Side-chain replacements in a minibinder against carbon monoxide dehydrogenase

A surface that mixes exposed hydrocarbon with charged groups poses a chemical problem: a binder must cover the nonpolar parts without stripping water from charges that then find no partner. The site considered here, on carbon monoxide dehydrogenase from a Chloroflexota bacterium, is such a surface. All structures and changes in binding described below are computed from modelled interfaces, and none is measured.

The target sequence, possibly a single domain of the enzyme: MKLEHRVAVDAPRAKVWAVLMDLPVAARCVPGTREVAPDGEGVRGTLDVRVGPVKLALGGTVAIESRNEAAGTARLRADAEDRRIGGSVRALVDLAVSGDAPTELRITTDVAILGRIGELGQPLIARQAEKVLAGFAECLRATVAAR

The starting minibinder, 79 residues long: SAKEEALKSLFIEAMSLGHEVRENRNGMSERRKREIISRLLSAQRKVRRIAGPGSEDFRQFREMARNIIRRARRVRSSN

Modelled complex:
């Protein structure tokens, strides 16, 4: 399942990039996160997501797989599981910043879902993922503006 | 609430039935396939009654159940 989101931020590219690469700060912008803590160069934490009457608690990590400072690109890997219902999620997140005041952030996410969680279906899961990405975008703008 | 717990249980039942269909993708008896479909349709009627026919919960459940039923019908019979 593949998702794309574009965020316009009225700030210099370097400022937007610095916030994005500060993974604990960026992760706290994801709606529903708790217990966010550094994990080496990455982060660990839990993402609470409600899908209909079912509540999931996706516990896992995010790591930087690669980044290119000069190009303003990075690839992140997220691995999480829900132990109560059963299932796992892997996401590959490609970040690209372009322009400069305003800066455009392009987020491309490729999500693989295994186990019982997958039975909820891709359309329903995608709708929740889009809500999470929209909330992240709003928090990112505010976070960058406050620095 | 009792309503929210009932809806949650019905969703989890459907997810478990869908997982069973996926784990048995290489073959399943016609009797078991019919039983799964019957249970999904029964659960769907309960969700409709509890949450209402215009509710988001019913719409989401129906979409999930339809996909599971479609997959179950495609599984080869193990006669």
């Amino acid at each position: 399942m593949k998702l794309e989101h574009r965020v316009a931020v009225d700030a210099p590219r370097a400022k937007v990039w610095a916030v994005l690469m500060d993974l604990p700060v960026a992760a706290r912008c994801v709606p529903g996160t708790r217990e966010v803590a550094p994990d080496g160069e990455g982060v660990r934490g839990t993402l609470d997501v409600r899908v209909g009457p079912v509540k999931l608690a996706l516990g896992g990590t995010v790591a930087i797989e690669s980044r290119n400072e000069a190009a303003g690109t990075a690839r992140l890997r997220a691995d999480a599981e829900d132990r109560r219902i059963g299932g796992s999620v892997r996401a590959l997140v490609d970040l690209a910043v372009s322009g400069d005041a305003p800066t455009e952030l392009r987020i491309t996410t490729d999500v693989a879902i295994l186990g019982r969680i997958g039975e909820l279906g891709q359309p329903l899961i995608a709708r929740q993922a889009e809500k999470v990405l929209a909330g992240f975008a709003e928090c990112l703008r505010a976070t960058v503006a406050a620095r | 609430s009792a309503k929210e717990e009932a809806l949650k249980s019905l969703f989890i039942e459907a997810m478990s039935l869908g997982h069973e269909v996926r784990e048995n993708r290489n073959g399943m008896s016609e009797r078991r396939k019919r039983e799964i479909i019957s249970r999904l349709l029964s659960a769907q009627r309960k969700v409709r009654r509890i949450a209402g026919p215009g509710s988001e919960d019913f719409r989401q459940f129906r979409e999930m159940a339809r996909n599971i039923i479609r997959r179950a019908r495609r599984v080869r019979s193990s006669n």

The target offers loop residues, including Gly52, Pro53, Val54 and Ile85, and a helical stretch bearing Arg116, Glu119, Leu120, Leu124 and Arg127. The binder meets these with its first and third helices. Below, target residues are always labelled as such, and all others belong to the binder. Each design is made from, and compared with, the best one so far, called the incumbent.

The first design is S16D+D57H. Ser16, in helix 1, only grazes target Arg116, while Asp57, in helix 3, brushes target Gly52 and Pro53. Predicted binding is improved, and the pair is carried forward. Asp16 forms a salt bridge with target Arg116, and His57 rests against the two loop residues. Charge pairing and the broader face of the imidazole ring may both help, though their shares cannot be separated.

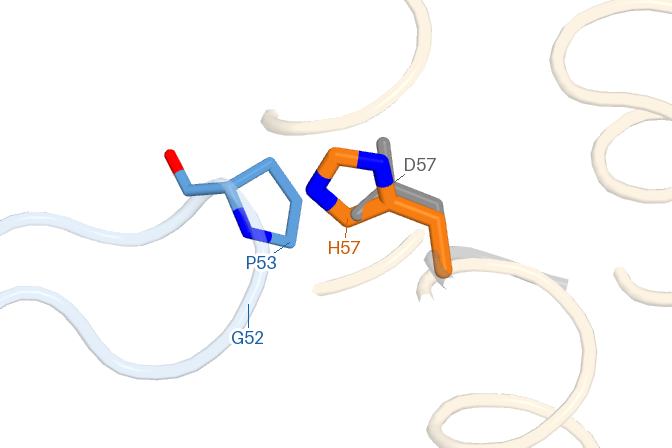
D57H beside target Gly52 and Pro53, with the old side chain in gray, the new one in orange and target residues in blue. Only one of the repeated predictions is pictured each time, with dashes for its possible hydrogen bonds; some don't hold up in repeat predictions, and the text doesn't count them.

In E4R+M15F, both in helix 1, Glu4 initially skims target Pro53 and Met15 lies against target Ile117, Glu119 and Leu120. The combination is computed to be strongly unfavorable. Arg4 remains peripheral, while Phe15 keeps target Leu120 but exchanges the other partners for target Val54 and Ile85. Gln60 gains a hydrogen bond to the target Gly52 backbone, and Glu63 meets target Leu124. A rigid ring may shift the binder where flexible methionine adapts.

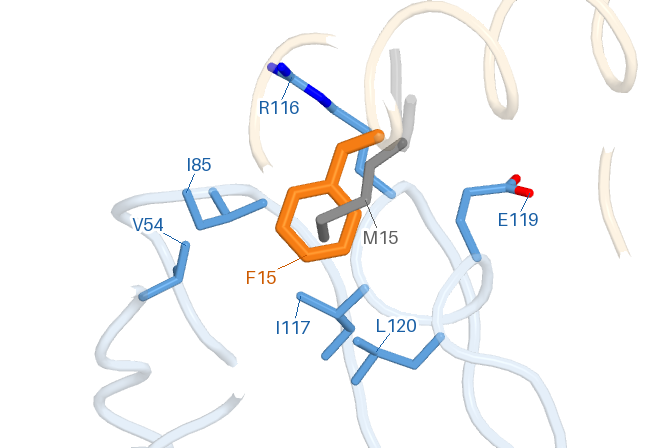
M15F among target Val54, Ile85, Arg116, Ile117, Glu119 and Leu120.

E4D+E63R alters the peripheral Glu4 and, in helix 3, Glu63, which has no lasting target partner. Predicted binding is essentially unchanged, and the incumbent stays. Asp4 makes no consistent contact, while Arg63 reaches target Pro123 but approaches target Arg127. Repulsion between the arginines may cancel the added packing.

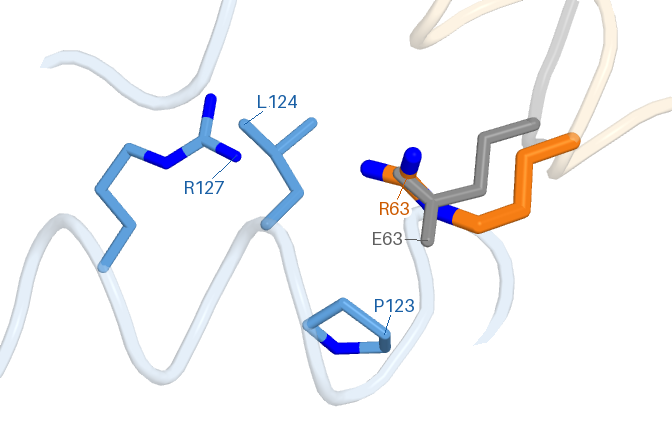
E63R with target Pro123, Leu124 and Arg127.

K8M+F11L+R22G spans helix 1, where Lys8 leans on target Pro53, Phe11 covers target Pro53 and Val54, and Arg22 pairs with target Glu119. This design greatly underperforms in silico, and no reliable binding geometry emerges. Losing an aromatic face, losing a salt bridge and placing flexible glycine in a helix could each contribute.

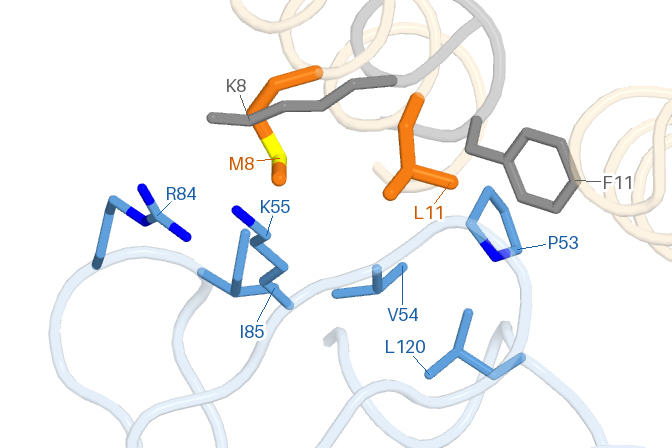
F11L and K8M with target Pro53, Val54, Lys55, Arg84, Ile85 and Leu120.

F11K+R22H+E63R changes the loop-covering Phe11, the salt-bridging Arg22 and the unengaged Glu63. The set is predicted to be severely damaging, and the binder cannot be placed with confidence. Because E63R is tolerated alongside E4D, suspicion falls on the other two: lysine brings charge to a nonpolar patch, and histidine is shorter than arginine and mostly neutral.

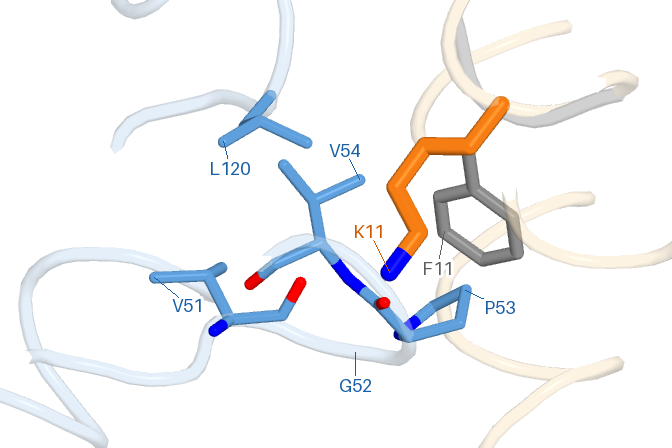
F11K, superimposed on the incumbent's pose, with target Val51, Gly52, Pro53, Val54 and Leu120.

F11R+R22Q again replaces the ring over target Pro53 and Val54 and a partner of target Glu119. Predicted binding is sharply reduced, leaving the bound arrangement uncertain. Burying a charge at position 11 and removing one at position 22 are both plausible costs, but neither is tested alone.

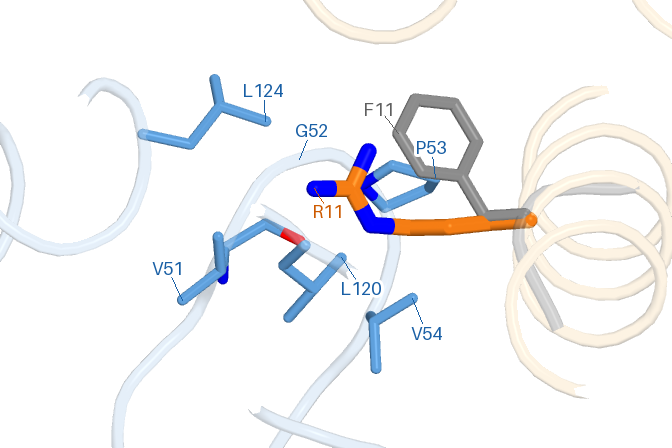
F11R, superimposed on the incumbent's pose, with target Val51, Gly52, Pro53, Val54, Leu120 and Leu124.

I12A+M15E+E63Q involves Ile12, a helix 1 residue lightly touching target Ile85, Met15 on the target helix, and the free Glu63. It is computed to be highly unfavorable, with no dependable model of the complex. Glutamate at position 15 would sit near target Glu119 and Leu120, probably combining repulsion with charge burial, and alanine offers less nonpolar surface than isoleucine.

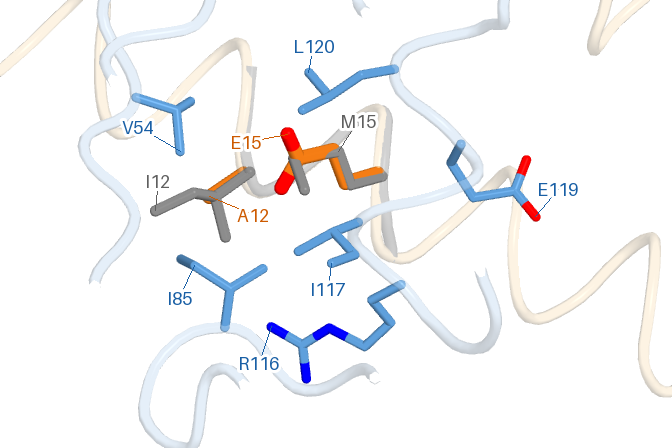
M15E and I12A, overlaid on the incumbent's pose, with target Val54, Ile85, Arg116, Ile117, Glu119 and Leu120.

In G18K+Q60M+R71A, Gly18 of helix 1 starts at the edge of target Glu119. In helix 3, Gln60 contacts target Leu124 and Arg71 forms a salt bridge with target Glu119. The design underperforms in silico. Lys18 meets that glutamate and Met60 spreads over target Val51, Gly52 and Leu124, but Ala71 has no partner. His19 leaves target Arg116 to hydrogen-bond with target Glu119, which loses its contact with Met64. These rearrangements may outweigh the extra packing.

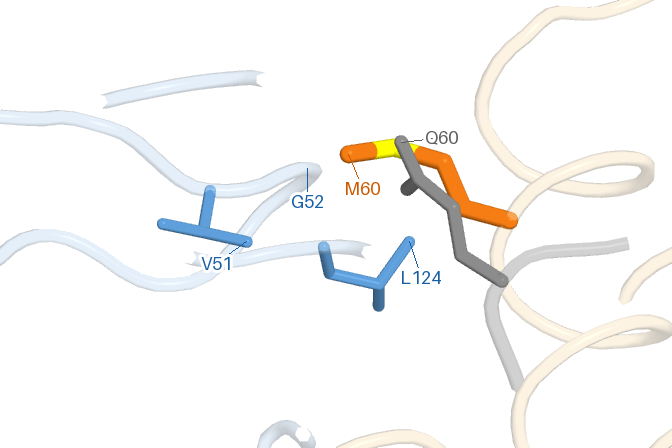
Q60M with target Val51, Gly52 and Leu124.

K8S changes only Lys8, which rests on target Pro53. The replacement is predicted to be advantageous and joins the incumbent. Ser8 hydrogen-bonds to the backbone of that proline, and Ile12 now reaches target Val54. The short hydroxyl side chain probably lets helix 1 settle closer to the loop.

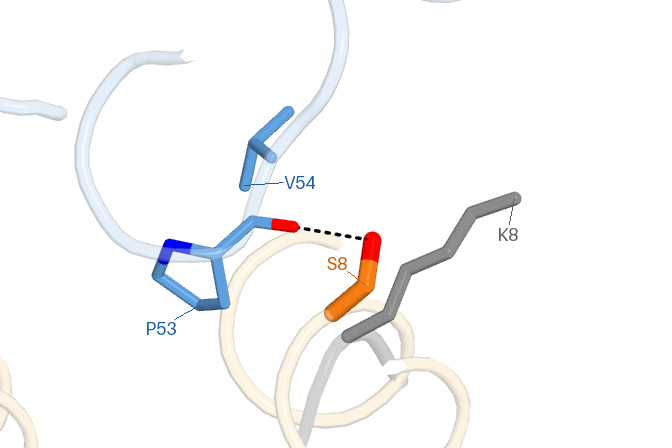
K8S beside target Pro53 and Val54.

H19Y+E56Q+Q60D alters His19, against target Arg116, and two helix 3 residues: Glu56, paired with target Arg127, and Gln60, on target Leu124. This design outperforms the incumbent in silico and succeeds it. Tyr19 covers target Gly115 and Arg116. Asp60 keeps the leucine contact and takes over the salt bridge to target Arg127, with Gln56 lying alongside that arginine, and Ser8 also nestles against target Pro53. The larger ring, the relocated charge or both could explain the gain.

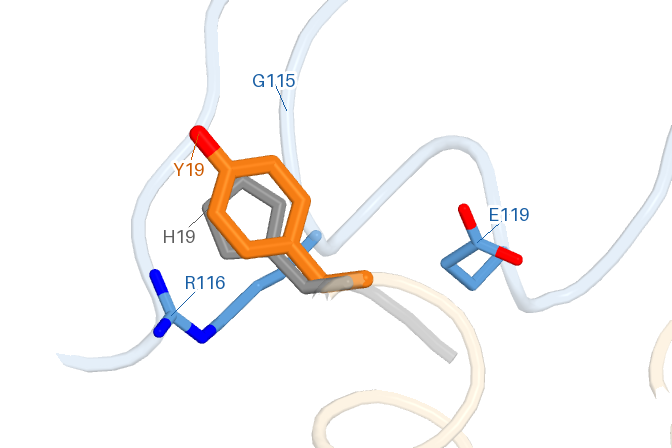
H19Y with target Gly115, Arg116 and Glu119.

R22H+D60Y replaces two salt-bridging residues, Arg22 at target Glu119 and Asp60 at target Arg127. The pair is predicted to be harmful. His22 scarcely reaches the glutamate. Tyr60 retains contact with target Leu124 and hydrogen-bonds to target Arg127, from which Gln56 disengages. A neutral hydrogen bond is probably poor compensation for the lost ion pairs.

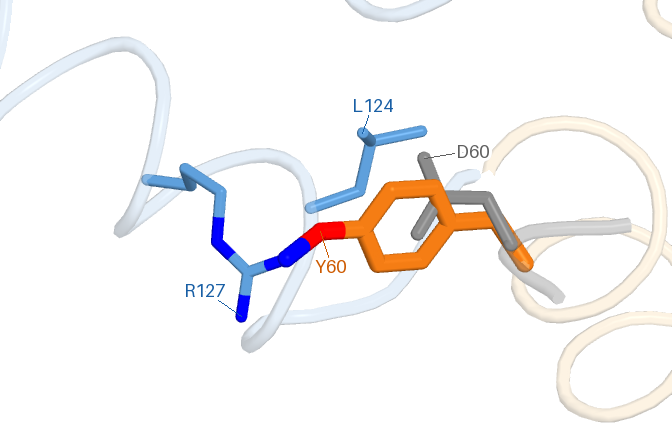
D60Y with target Leu124 and Arg127.

F11V+M15L exchanges Phe11, on target Pro53 and Val54, and Met15, now on target Arg116, Glu119 and Leu120. Predicted binding is reduced. Both new residues keep those partners, but Ile12 loses target Val54 and Met64 loses target Leu120. Hydrophobicity alone seems insufficient, as the branched side chains may seat the helices less snugly.

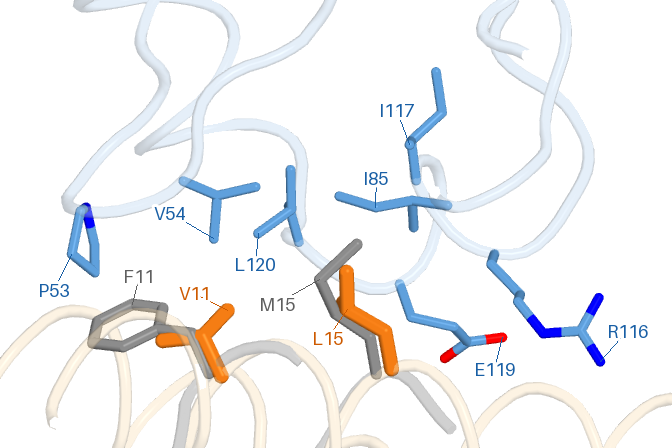
M15L and F11V with target Pro53, Val54, Ile85, Arg116, Ile117, Glu119 and Leu120.

Y19F removes the hydroxyl from the ring lying over target Gly115 and Arg116. It is predicted to be harmless but brings no clear gain, so Tyr19 stays. Phe19 makes the same contacts, suggesting that the ring provides the interaction and the hydroxyl adds little.

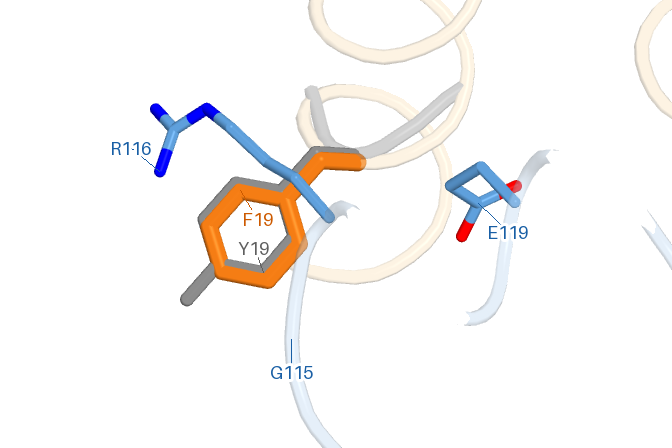
Y19F with target Gly115, Arg116 and Glu119.

E4R+F11Y+R71K changes Glu4, at the fringe of target Arg50 and Pro53, together with Phe11 on the loop and Arg71, paired with target Glu119. Predicted binding is about unchanged, and the incumbent is retained. Tyr11 keeps target Pro53 and Val54 and adds target Leu120. Arg4 lies against the like-charged target Arg50, and Lys71 loses the salt bridge. Either each effect is small, or gains and losses offset one another.

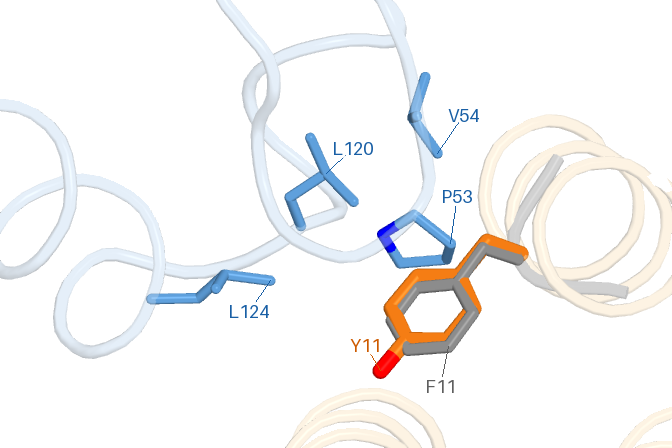
F11Y with target Pro53, Val54, Leu120 and Leu124.

F11V+I12W+I68R replaces Phe11 on the loop, Ile12 on target Val54 and Ile85, and Ile68 of helix 3, which just reaches target Glu119. The set is predicted to be very harmful and yields no trustworthy placement. The loss exceeds that of the other F11V design, so bulky tryptophan or the new charge at position 68 may add a penalty.

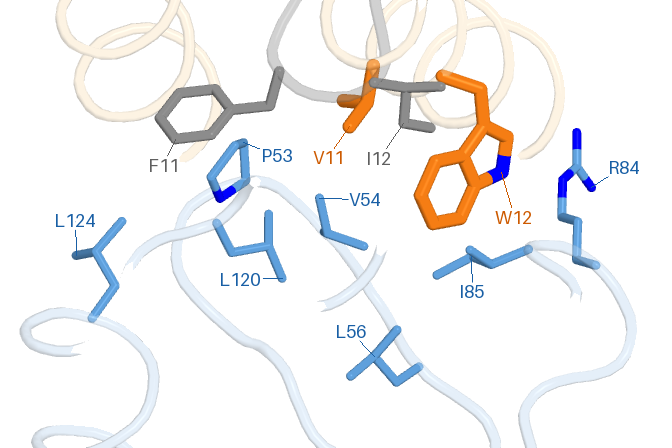
I12W and F11V with target Pro53, Val54, Leu56, Arg84, Ile85, Leu120 and Leu124.

I12F+I68N+R71K revisits Ile12, against target Val54 and Ile85, with Ile68 near target Glu119 and Arg71 bridged to it. The combination is computed to be unfavorable. Phe12 keeps both partners, while Asn68 and Lys71 only brush the glutamate. Since R71K also appears in a tolerated design, the contacts do not clearly explain the decline.

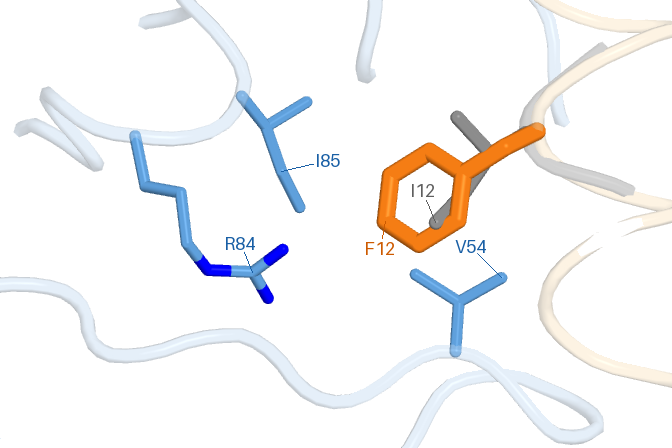
I12F with target Val54, Arg84 and Ile85.

The best design overall carries K8S+S16D+H19Y+E56Q+D57H+Q60D. Its predicted binding is greatly improved over the start, and its interface is modelled with confidence.

Its sequence: SAKEEALSSLFIEAMDLGYEVRENRNGMSERRKREIISRLLSAQRKVRRIAGPGSQHFRDFREMARNIIRRARRVRSSN

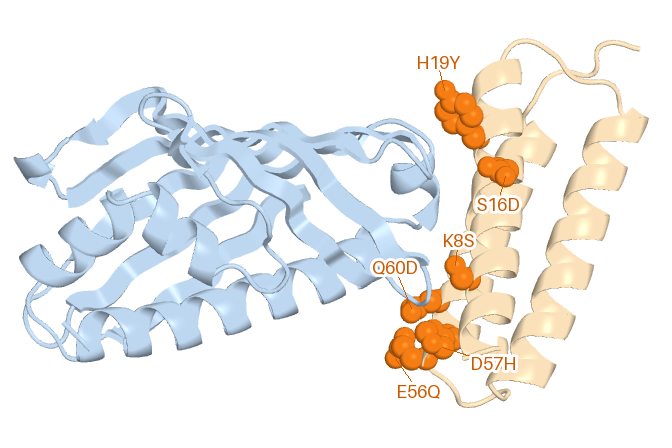
The final complex, with the target in pale blue, the binder in pale orange and side chains that differ from the start as orange spheres.

The predictions favor a nonpolar center on helix 1. Position 11 suits an aromatic ring over target Pro53 and Val54, either phenylalanine or apparently tyrosine. Isoleucine at 12 fits against target Val54 and Ile85, and flexible methionine at 15 lies along target Arg116, Glu119 and Leu120. Leu7, a small serine at 8 and His57 surround target Pro53, while tyrosine or phenylalanine at 19 covers target Gly115 and Arg116. Among the gains, only that of Ser8 is isolated from other replacements.

Around this center, the predictions favor complementary charges: Asp16 for target Arg116, Asp60 beside Gln56 for target Arg127, and Arg22 for target Glu119. Met64 and Arg71 also engage that glutamate, although the Arg71 bridge is dispensable in one combination, and positions 4 and 63 appear more permissive. Judging from designs with several replacements, the choices to avoid are charged or smaller aliphatic residues at 11, large aromatics at 12, acidic, aromatic or branched substitutes for Met15, and removal of the positive charge at 22.